Designing a nanobody against a RelE/ParE family toxin

The starting design is a nanobody (VHH) of 117 residues, and its target is a bacterial toxin of the RelE/ParE family, from a type II toxin-antitoxin system. Nothing here has been made or tested in a laboratory: all structures and effects on binding are computed.

Target sequence: MTYSVSIKQSAAKAIDKLPREDRLRIITAIDQLKINPIAGSVLKGEFSGLRRIRIGSYRVVYEVQEQKLVVLVVRIGHRREVYR

Starting design: QVQLQESGGGLVQPGGSLRLSCAASGFTPSYYRGRWYRQAPGEEREFVAFINWRDGSTNYADSVKGRFTISRDNGKNTLYLQMNSLKPEDTAVYFCVASKTFENKSWGQGTQVTVSS

Predicted starting complex, target first:
């Protein structure tokens, strides 16, 4: 089965603020999660249950919703800011 | 929809143990994530433990690793927190949390744990 991707509105707004080249790389990486939703590393602590992928200095934080076959992107941002 | 009821809190001496229970209704265990949080007076809620209902994987706050164990019983829709080697710093109201998604958490009302000599 193939997952669909959903992007939380705040994460979509964060993408729009990025330079075009970074935005395109991030969108491409997110699309690959449809095929491999577990590609990202698991997060711990307060962010348990979420995963992240790294694109340069940026991070995409997402949740795999197995019962819905959805990858929900919850945060996108610079590594120093995305976990705040 | 999802209703959570914690139990098992109480007064215990340092070094003692307690087991908290959280009875859940309105969801299937295979599709939910379980968490425990705690809140001491005047402080913000603090993450304690996480379990994925589906595969049983767990994660813990550093302050409780090796002392606390989260577990589940799918037959009873119950989430547990076994707390060993309790310290005064563990004194707090403990909340059971269940969710299908990170953002849609359902919270219990809490159970008091007091660790005091």
């Amino acid at each position: 089965m193939t997952y669909s991707v959903s992007i939380k509105q705040s994460a979509a707004k964060a993408i729009d603020k990025l330079p075009r080249e970074d935005r395109l790389r991030i969108i491409t990486a997110i699309d690959q999660l449809k095929i491999n939703p577990i590609a990202g590393s698991v997060l711990k602590g307060e962010f348990s249950g979420l995963r992240r992928i790294r694109i340069g200095s940026y991070r995409v934080v997402y949740e795999v919703q197995e019962q819905k076959l959805v990858v929900l992107v919850v945060r996108i941002g610079h590594r120093r800011e995305v976990y705040r | 929809q999802v209703q959570l009821q914690e139990s098992g809190g109480g007064l215990v001496q340092p070094g003692g143990s307690l087991r908290l229970s959280c009875a859940a209704s309105g969801f299937t265990p295979s599709y939910y994530r379980g968490r425990w949080y705690r809140q001491a007076p005047g402080e913000e809620r603090e993450f304690v433990a996480f379990i994925n209902w589906r595969d049983g994987s767990t994660n813990y706050a550093d302050s409780v690793k090796g002392r606390f164990t989260i577990s589940r019983d799918n037959g009873k829709n119950t989430l547990y927190l076994q707390m060993n080697s309790l310290k005064p710093e563990d004194t707090a109201v403990y909340f059971c949390v269940a969710s299908k998604t990170f953002e849609n958490k359902s919270w219990g009302q809490g159970t008091q744990v007091t660790v005091s000599s």

Residues are numbered sequentially along each chain, not by an antibody scheme. The nanobody sits against a target loop running from K44 to L50 and a nearby strand carrying E63. From CDR1, R33 forms a salt bridge with target E63, and R35 hydrogen-bonds to the backbone of target S48. From CDR2, F50 lies against target S48 and G49, while N59 touches target K44 and hydrogen-bonds to S48. From CDR3, F102 rests on target F47 and L50 and makes a backbone hydrogen bond to E63, and E103 pairs with target K8. In the framework, the binder's own F47 covers target G45 and E46, and its K65 lies near the like charge of target K44.

Every mutation below is in the binder. Each variant is built on and compared with the baseline, the best design up to that point.

1. With R33S and R54N, the nanobody is predicted to bind worse. R33 pairs with target E63 in the baseline, whereas R54 only grazes target E66. The variant cannot be placed reliably, so its new contacts are unknown. Losing the salt bridge is a plausible cause, since serine is short and uncharged, but the two mutations are not separated. Neither is kept.

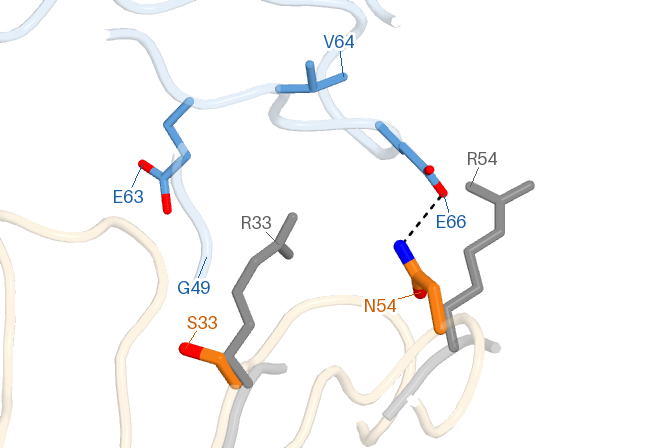
R33S and R54N near target E63 and E66, with old side chains in gray, new ones in orange and target residues in blue. In every panel, a dashed line is a polar contact in that particular model; the description keeps to bonds found in a majority of the models.

2. F50Q sends computed binding down, and the baseline stays. The CDR2 phenylalanine lies over target S48 and G49, where glycine's lack of a side chain lets a flat ring approach the backbone. Flexible, polar glutamine probably covers this surface poorly, though the model offers no dependable arrangement to inspect.

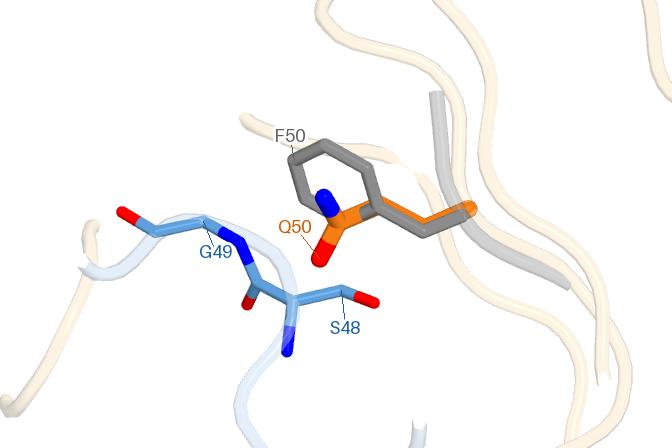
F50Q, overlaid on the earlier design's pose, beside target S48 and G49.

3. For N59A, T101V and F102R together, the predicted effect is negative. Alanine cannot make N59's hydrogen bond to target S48, and arginine puts a charge where F102 meets the hydrophobic target residues F47 and L50. T101 only brushes target E63 and Q65. With the docking uncertain, the loss cannot be assigned to one mutation, and all three are dropped.

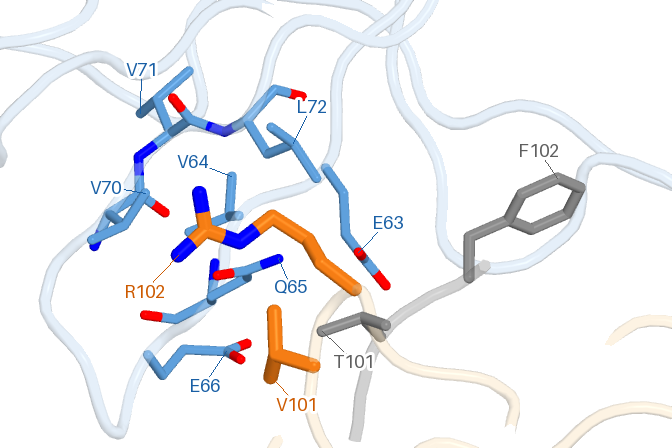
F102R and T101V, overlaid on the earlier pose, near the target stretches E63 to E66 and V70 to L72.

4. The combination S30R, R33Y and R54Y is predicted to bind better. Y33 replaces the salt bridge to target E63 with a hydrogen bond and also lies against G49 and E63. Y54 rests on target E66 and Q67, where arginine made only glancing contact. Position 30 has no lasting contact before or after, and binder E103 loses its packing against target K8. The tyrosines plausibly help by covering more surface, though neither is tested alone. All three mutations enter the baseline.

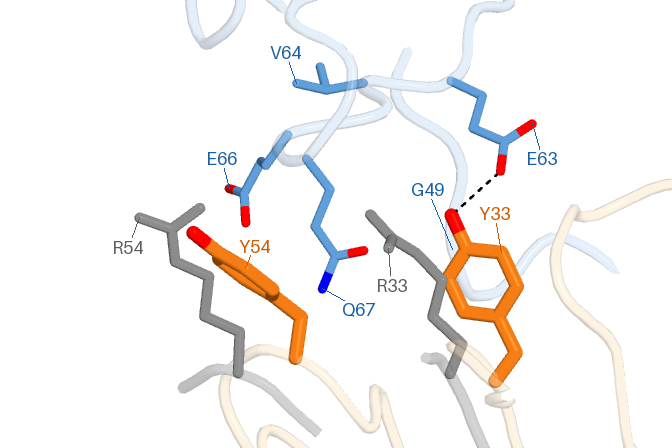
R33Y and R54Y with target G49, E63, E66 and Q67.

5. Computed binding goes up with Y31I and F102Y. Y102 retains the contacts with target F47, L50 and E63, and adds contact with S48 and a hydrogen bond to the backbone of E46. Tyrosine suits such a site because its ring covers hydrophobic groups while its hydroxyl can reach a polar partner. Position 31 has no persistent contact in either form, so F102Y is the likelier contributor, although it is not isolated. Both are carried forward.

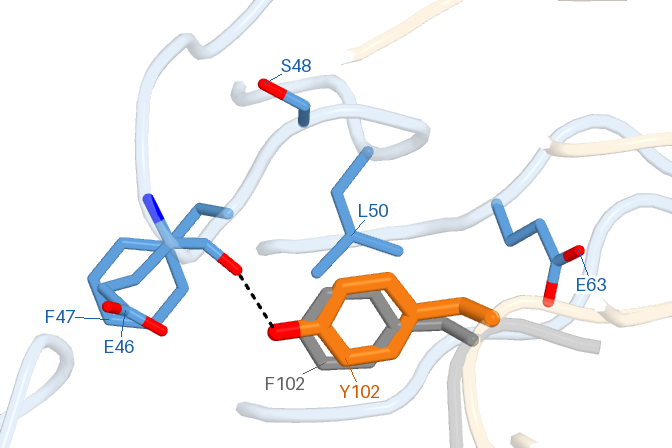
F102Y among target E46, F47, S48, L50 and E63.

6. N59Q with Y102S has a strongly negative predicted effect and is discarded. In the baseline, N59 hydrogen-bonds to target S48 and the backbone of G45, a geometry that the longer glutamine may not match. Serine at 102 keeps a hydroxyl but lacks both the ring and its reach. Either change could explain why the complex is no longer well defined.

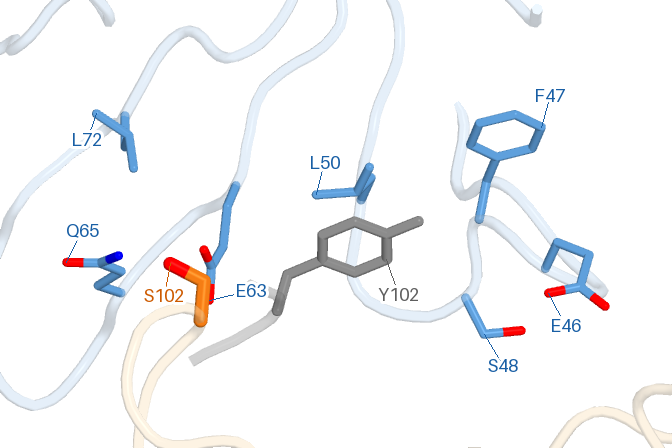
Y102S, overlaid on the earlier pose, with target E46, F47, S48, L50 and E63.

7. Y102N alone is predicted to bind far worse, so tyrosine stays. No trustworthy binding mode emerges for this variant. Asparagine can form hydrogen bonds, but it is presumably too small and polar to cover target F47 and L50. This single mutation shows how much the model depends on position 102.

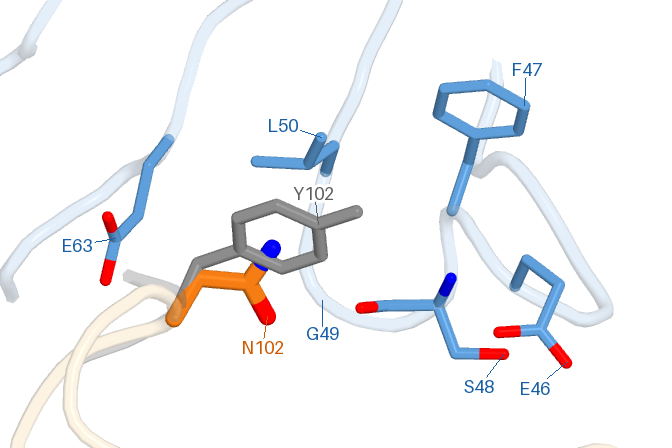
Y102N beside the target loop from E46 to L50 and target E63.

8. When R35L is paired with Y102D, computed binding falls sharply. Leucine cannot donate R35's hydrogen bond to the backbone of target S48. Aspartate removes the ring at 102 and would bring a negative charge near target E46 and E63. The variant's placement is unresolved, and since losing that ring could be enough, it says little about R35. The baseline is unchanged.

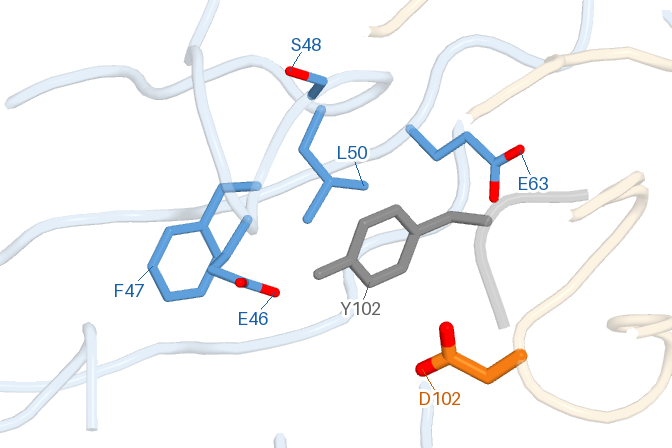
Y102D, overlaid on the earlier pose, near target E46, F47, L50 and E63.

9. Y32F and R35A also give a design predicted to bind much worse, and it is set aside. Y32, which leans on target Q67, loses only its hydroxyl, whereas position 35 loses the whole group that bonds to the S48 backbone. That makes R35A the more natural suspect, but there is neither a credible modelled complex nor a single mutation to confirm it.

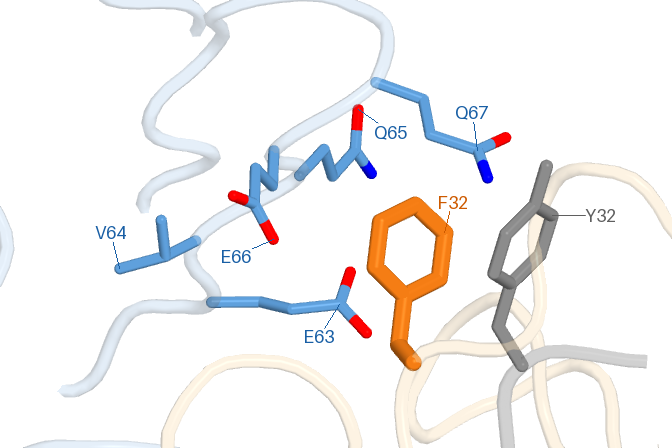
Y32F alongside the target stretch from E63 to Q67.

10. Y33R, Y102F and E103L leave computed binding about level. R33 gives up tyrosine's packing but forms salt bridges with target E63 and E66 and a hydrogen bond to the V64 backbone. F102 keeps target F47, L50 and E63 but loses E46 and S48. L103 trades the salt bridge with target K8 for hydrophobic contact with L72 and V74. Elsewhere, binder N52 bonds to target E66 and binder F47 touches S48, while binder K65 again nears target K44. Gains and losses may cancel, and the baseline is retained.

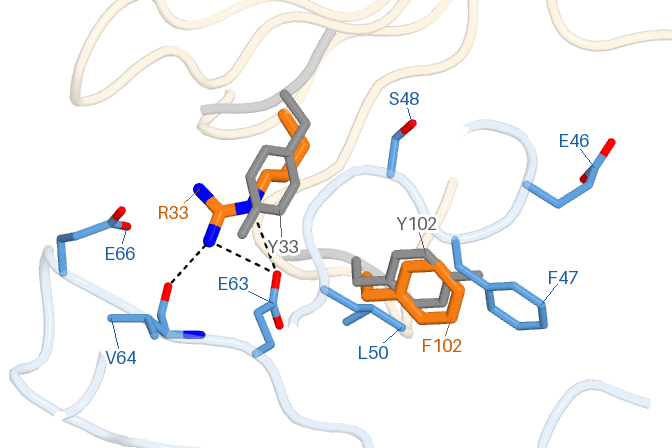
Y102F and Y33R with target F47, L50, E63, V64 and E66.

11. The predicted effect of Y33F is large and negative. Only a hydroxyl is removed, the group that lets Y33 hydrogen-bond to target E63, yet the nanobody no longer docks convincingly. A ring alone appears insufficient. Since arginine is also workable here, the likely requirement is a long side chain that donates a hydrogen bond to this carboxylate. Y33 is kept.

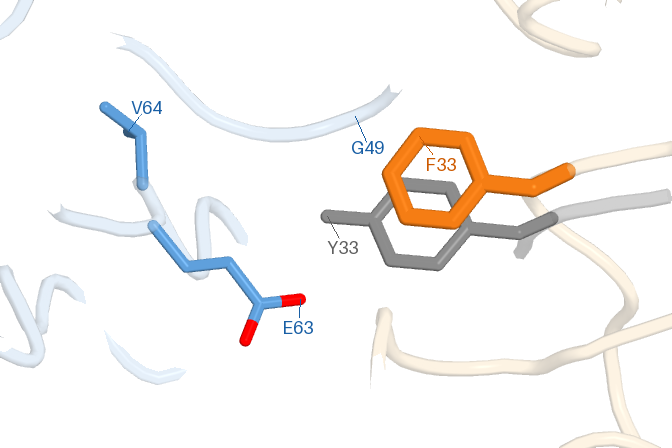
Y33F next to target G49, E63 and V64.

12. With Y32P, Y33R and Y54R, computed binding drops steeply, and none is adopted. Three rings are replaced, those meeting target Q67, G49 and E63, and E66, respectively. Both arginines occur in the starting design, which points some suspicion at proline and its restriction of the CDR1 backbone. This remains a guess, as the new contacts cannot be established.

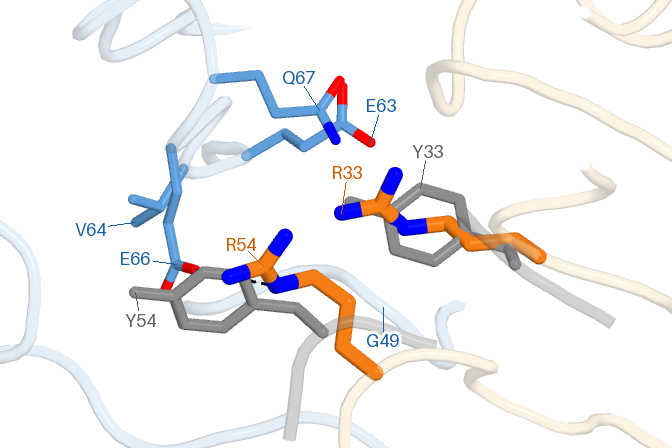
Y33R and Y54R near target G49, E63, E66 and Q67.

13. The variant carrying Y33R, F50L and E103Q is predicted to bind far worse. Its position on the target is uncertain. Leucine lacks the flat face that F50 presents to target S48 and G49, and glutamine cannot form the salt bridge to target K8. Variant 10 tolerates both R33 and the loss of that bridge, so F50L seems the likeliest cause. The baseline stands.

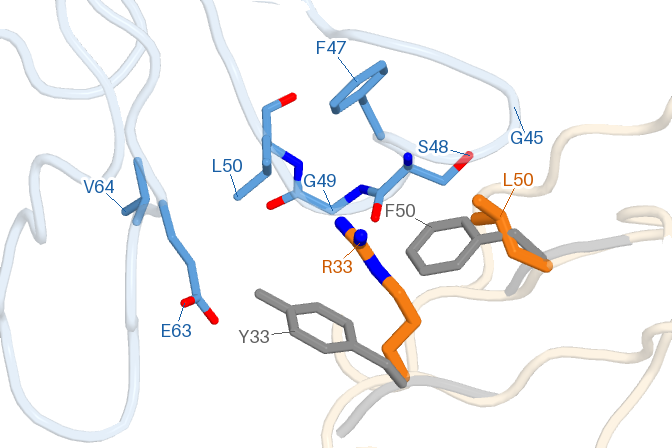
Y33R and F50L, overlaid on the earlier pose, with target S48, G49 and E63.

14. R35K with F50Y produces a large fall in computed binding and is not retained. Both look conservative, and both affect residues that meet target S48. Lysine keeps the charge but lacks arginine's broad hydrogen-bonding group, and tyrosine adds a hydroxyl for which there may be no room. Without a settled model of the complex, the two explanations cannot be told apart.

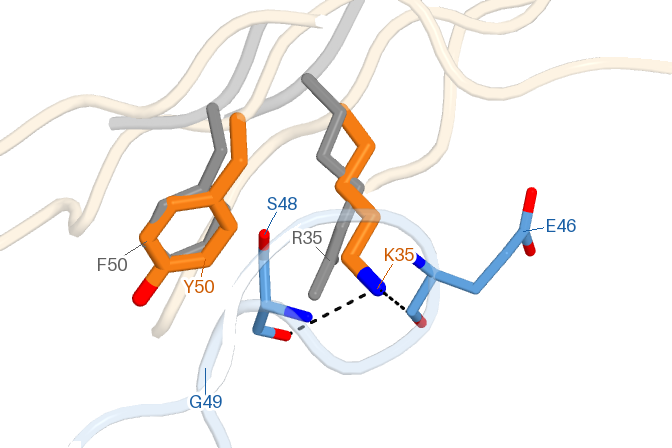
F50Y and R35K beside target E46, S48 and G49.

15. Y32S is predicted to bind better and becomes part of the baseline. Where tyrosine leans on target Q67, serine hydrogen-bonds to it. Binder P29 now touches Q67 too, and R30 makes a backbone hydrogen bond to it. The smaller side chain probably lets CDR1 settle closer around this glutamine, so one mutation improves the fit of its neighbours.

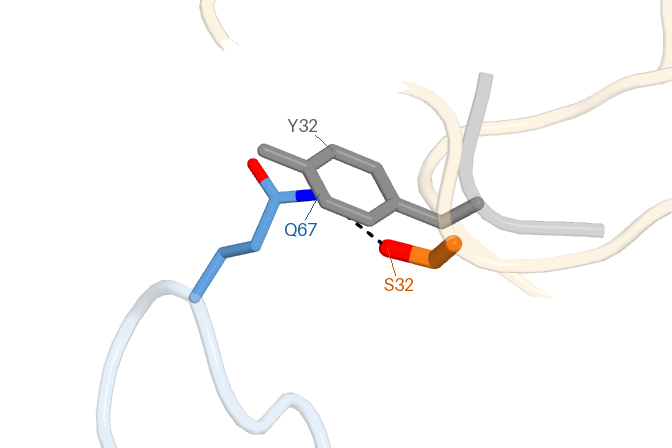
Y32S with target Q67.

16. For P29A with F50L, the predicted effect is strongly negative, and both are rejected. Alanine may weaken P29's contact with target Q67 and loosen the loop, while leucine again removes the ring over target S48 and G49. No clear binding mode remains. The result fits the other replacements of F50, although P29A may share the cost.

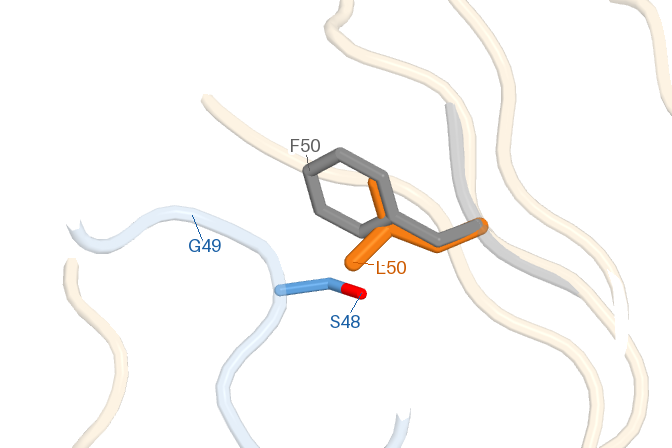
F50L, overlaid on the earlier pose, near target S48 and G49.

17. T28S makes no appreciable difference to computed binding. Neither threonine nor serine at this CDR1 position stays in contact with the target, so removing a methyl group would be expected to matter little. The baseline keeps T28.

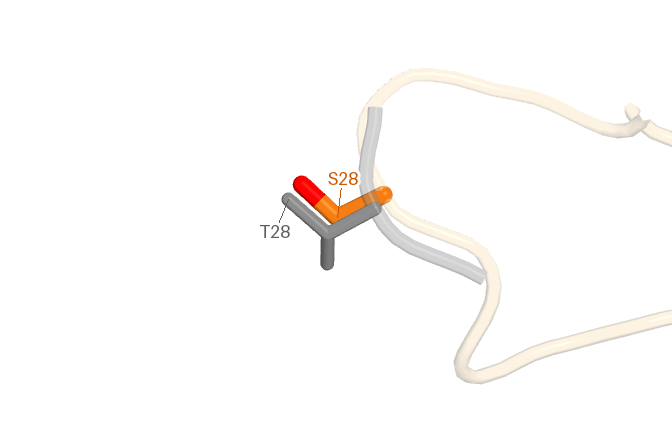
T28S, with no target residue close enough to be drawn.

18. The predicted effect of Y54P is roughly neutral. Proline rests against target E66 just as tyrosine does, suggesting that modest contact is enough here and that the aromatic ring is dispensable. With no clear gain, Y54 remains.

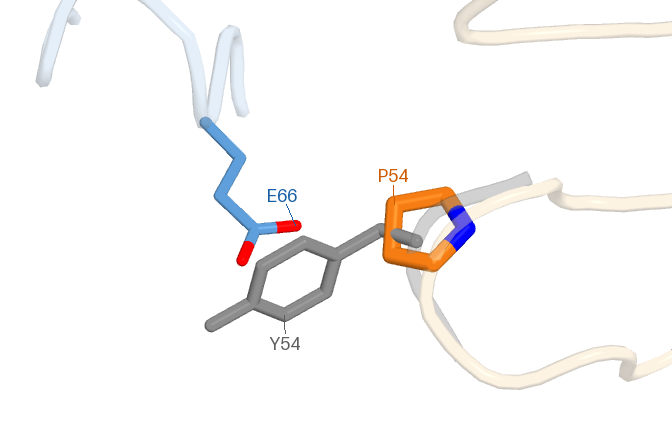
Y54P against target E66.

The best design overall is variant 15, which carries S30R, Y31I, Y32S, R33Y, R54Y and F102Y. It is predicted to bind far better than the starting design, and its interface is modelled with confidence, including a hydrogen bond from framework Y37 to target E46.

Final design: QVQLQESGGGLVQPGGSLRLSCAASGFTPRISYGRWYRQAPGEEREFVAFINWYDGSTNYADSVKGRFTISRDNGKNTLYLQMNSLKPEDTAVYFCVASKTYENKSWGQGTQVTVSS

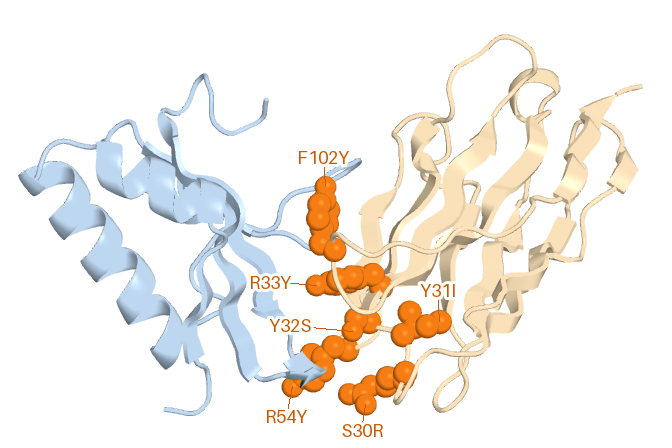
The whole final complex, with the target in pale blue, the binder in pale orange and the side chains that differ from the start as orange spheres.

For this target, the predictions favor a binder that covers the K44 to L50 loop and supplies hydrogen bonds to E63 and Q67. Binder position 102 needs an aromatic ring over target F47 and L50, preferably tyrosine, which also reaches the E46 backbone. Position 33 needs a long donor for target E63, tyrosine or, in some settings, arginine. Position 50 does best as phenylalanine over target S48 and G49, and position 32 as a small, polar serine that lets CDR1 gather around target Q67. R35 and N59 are worth preserving for their hydrogen bonds to the target loop, although neither is mutated alone. Binder positions 28, 54 and perhaps 103 allow more freedom. The predictions argue against small polar or charged residues at 102, phenylalanine at 33 and replacement of F50, and they warn that even a conservative substitution can be costly.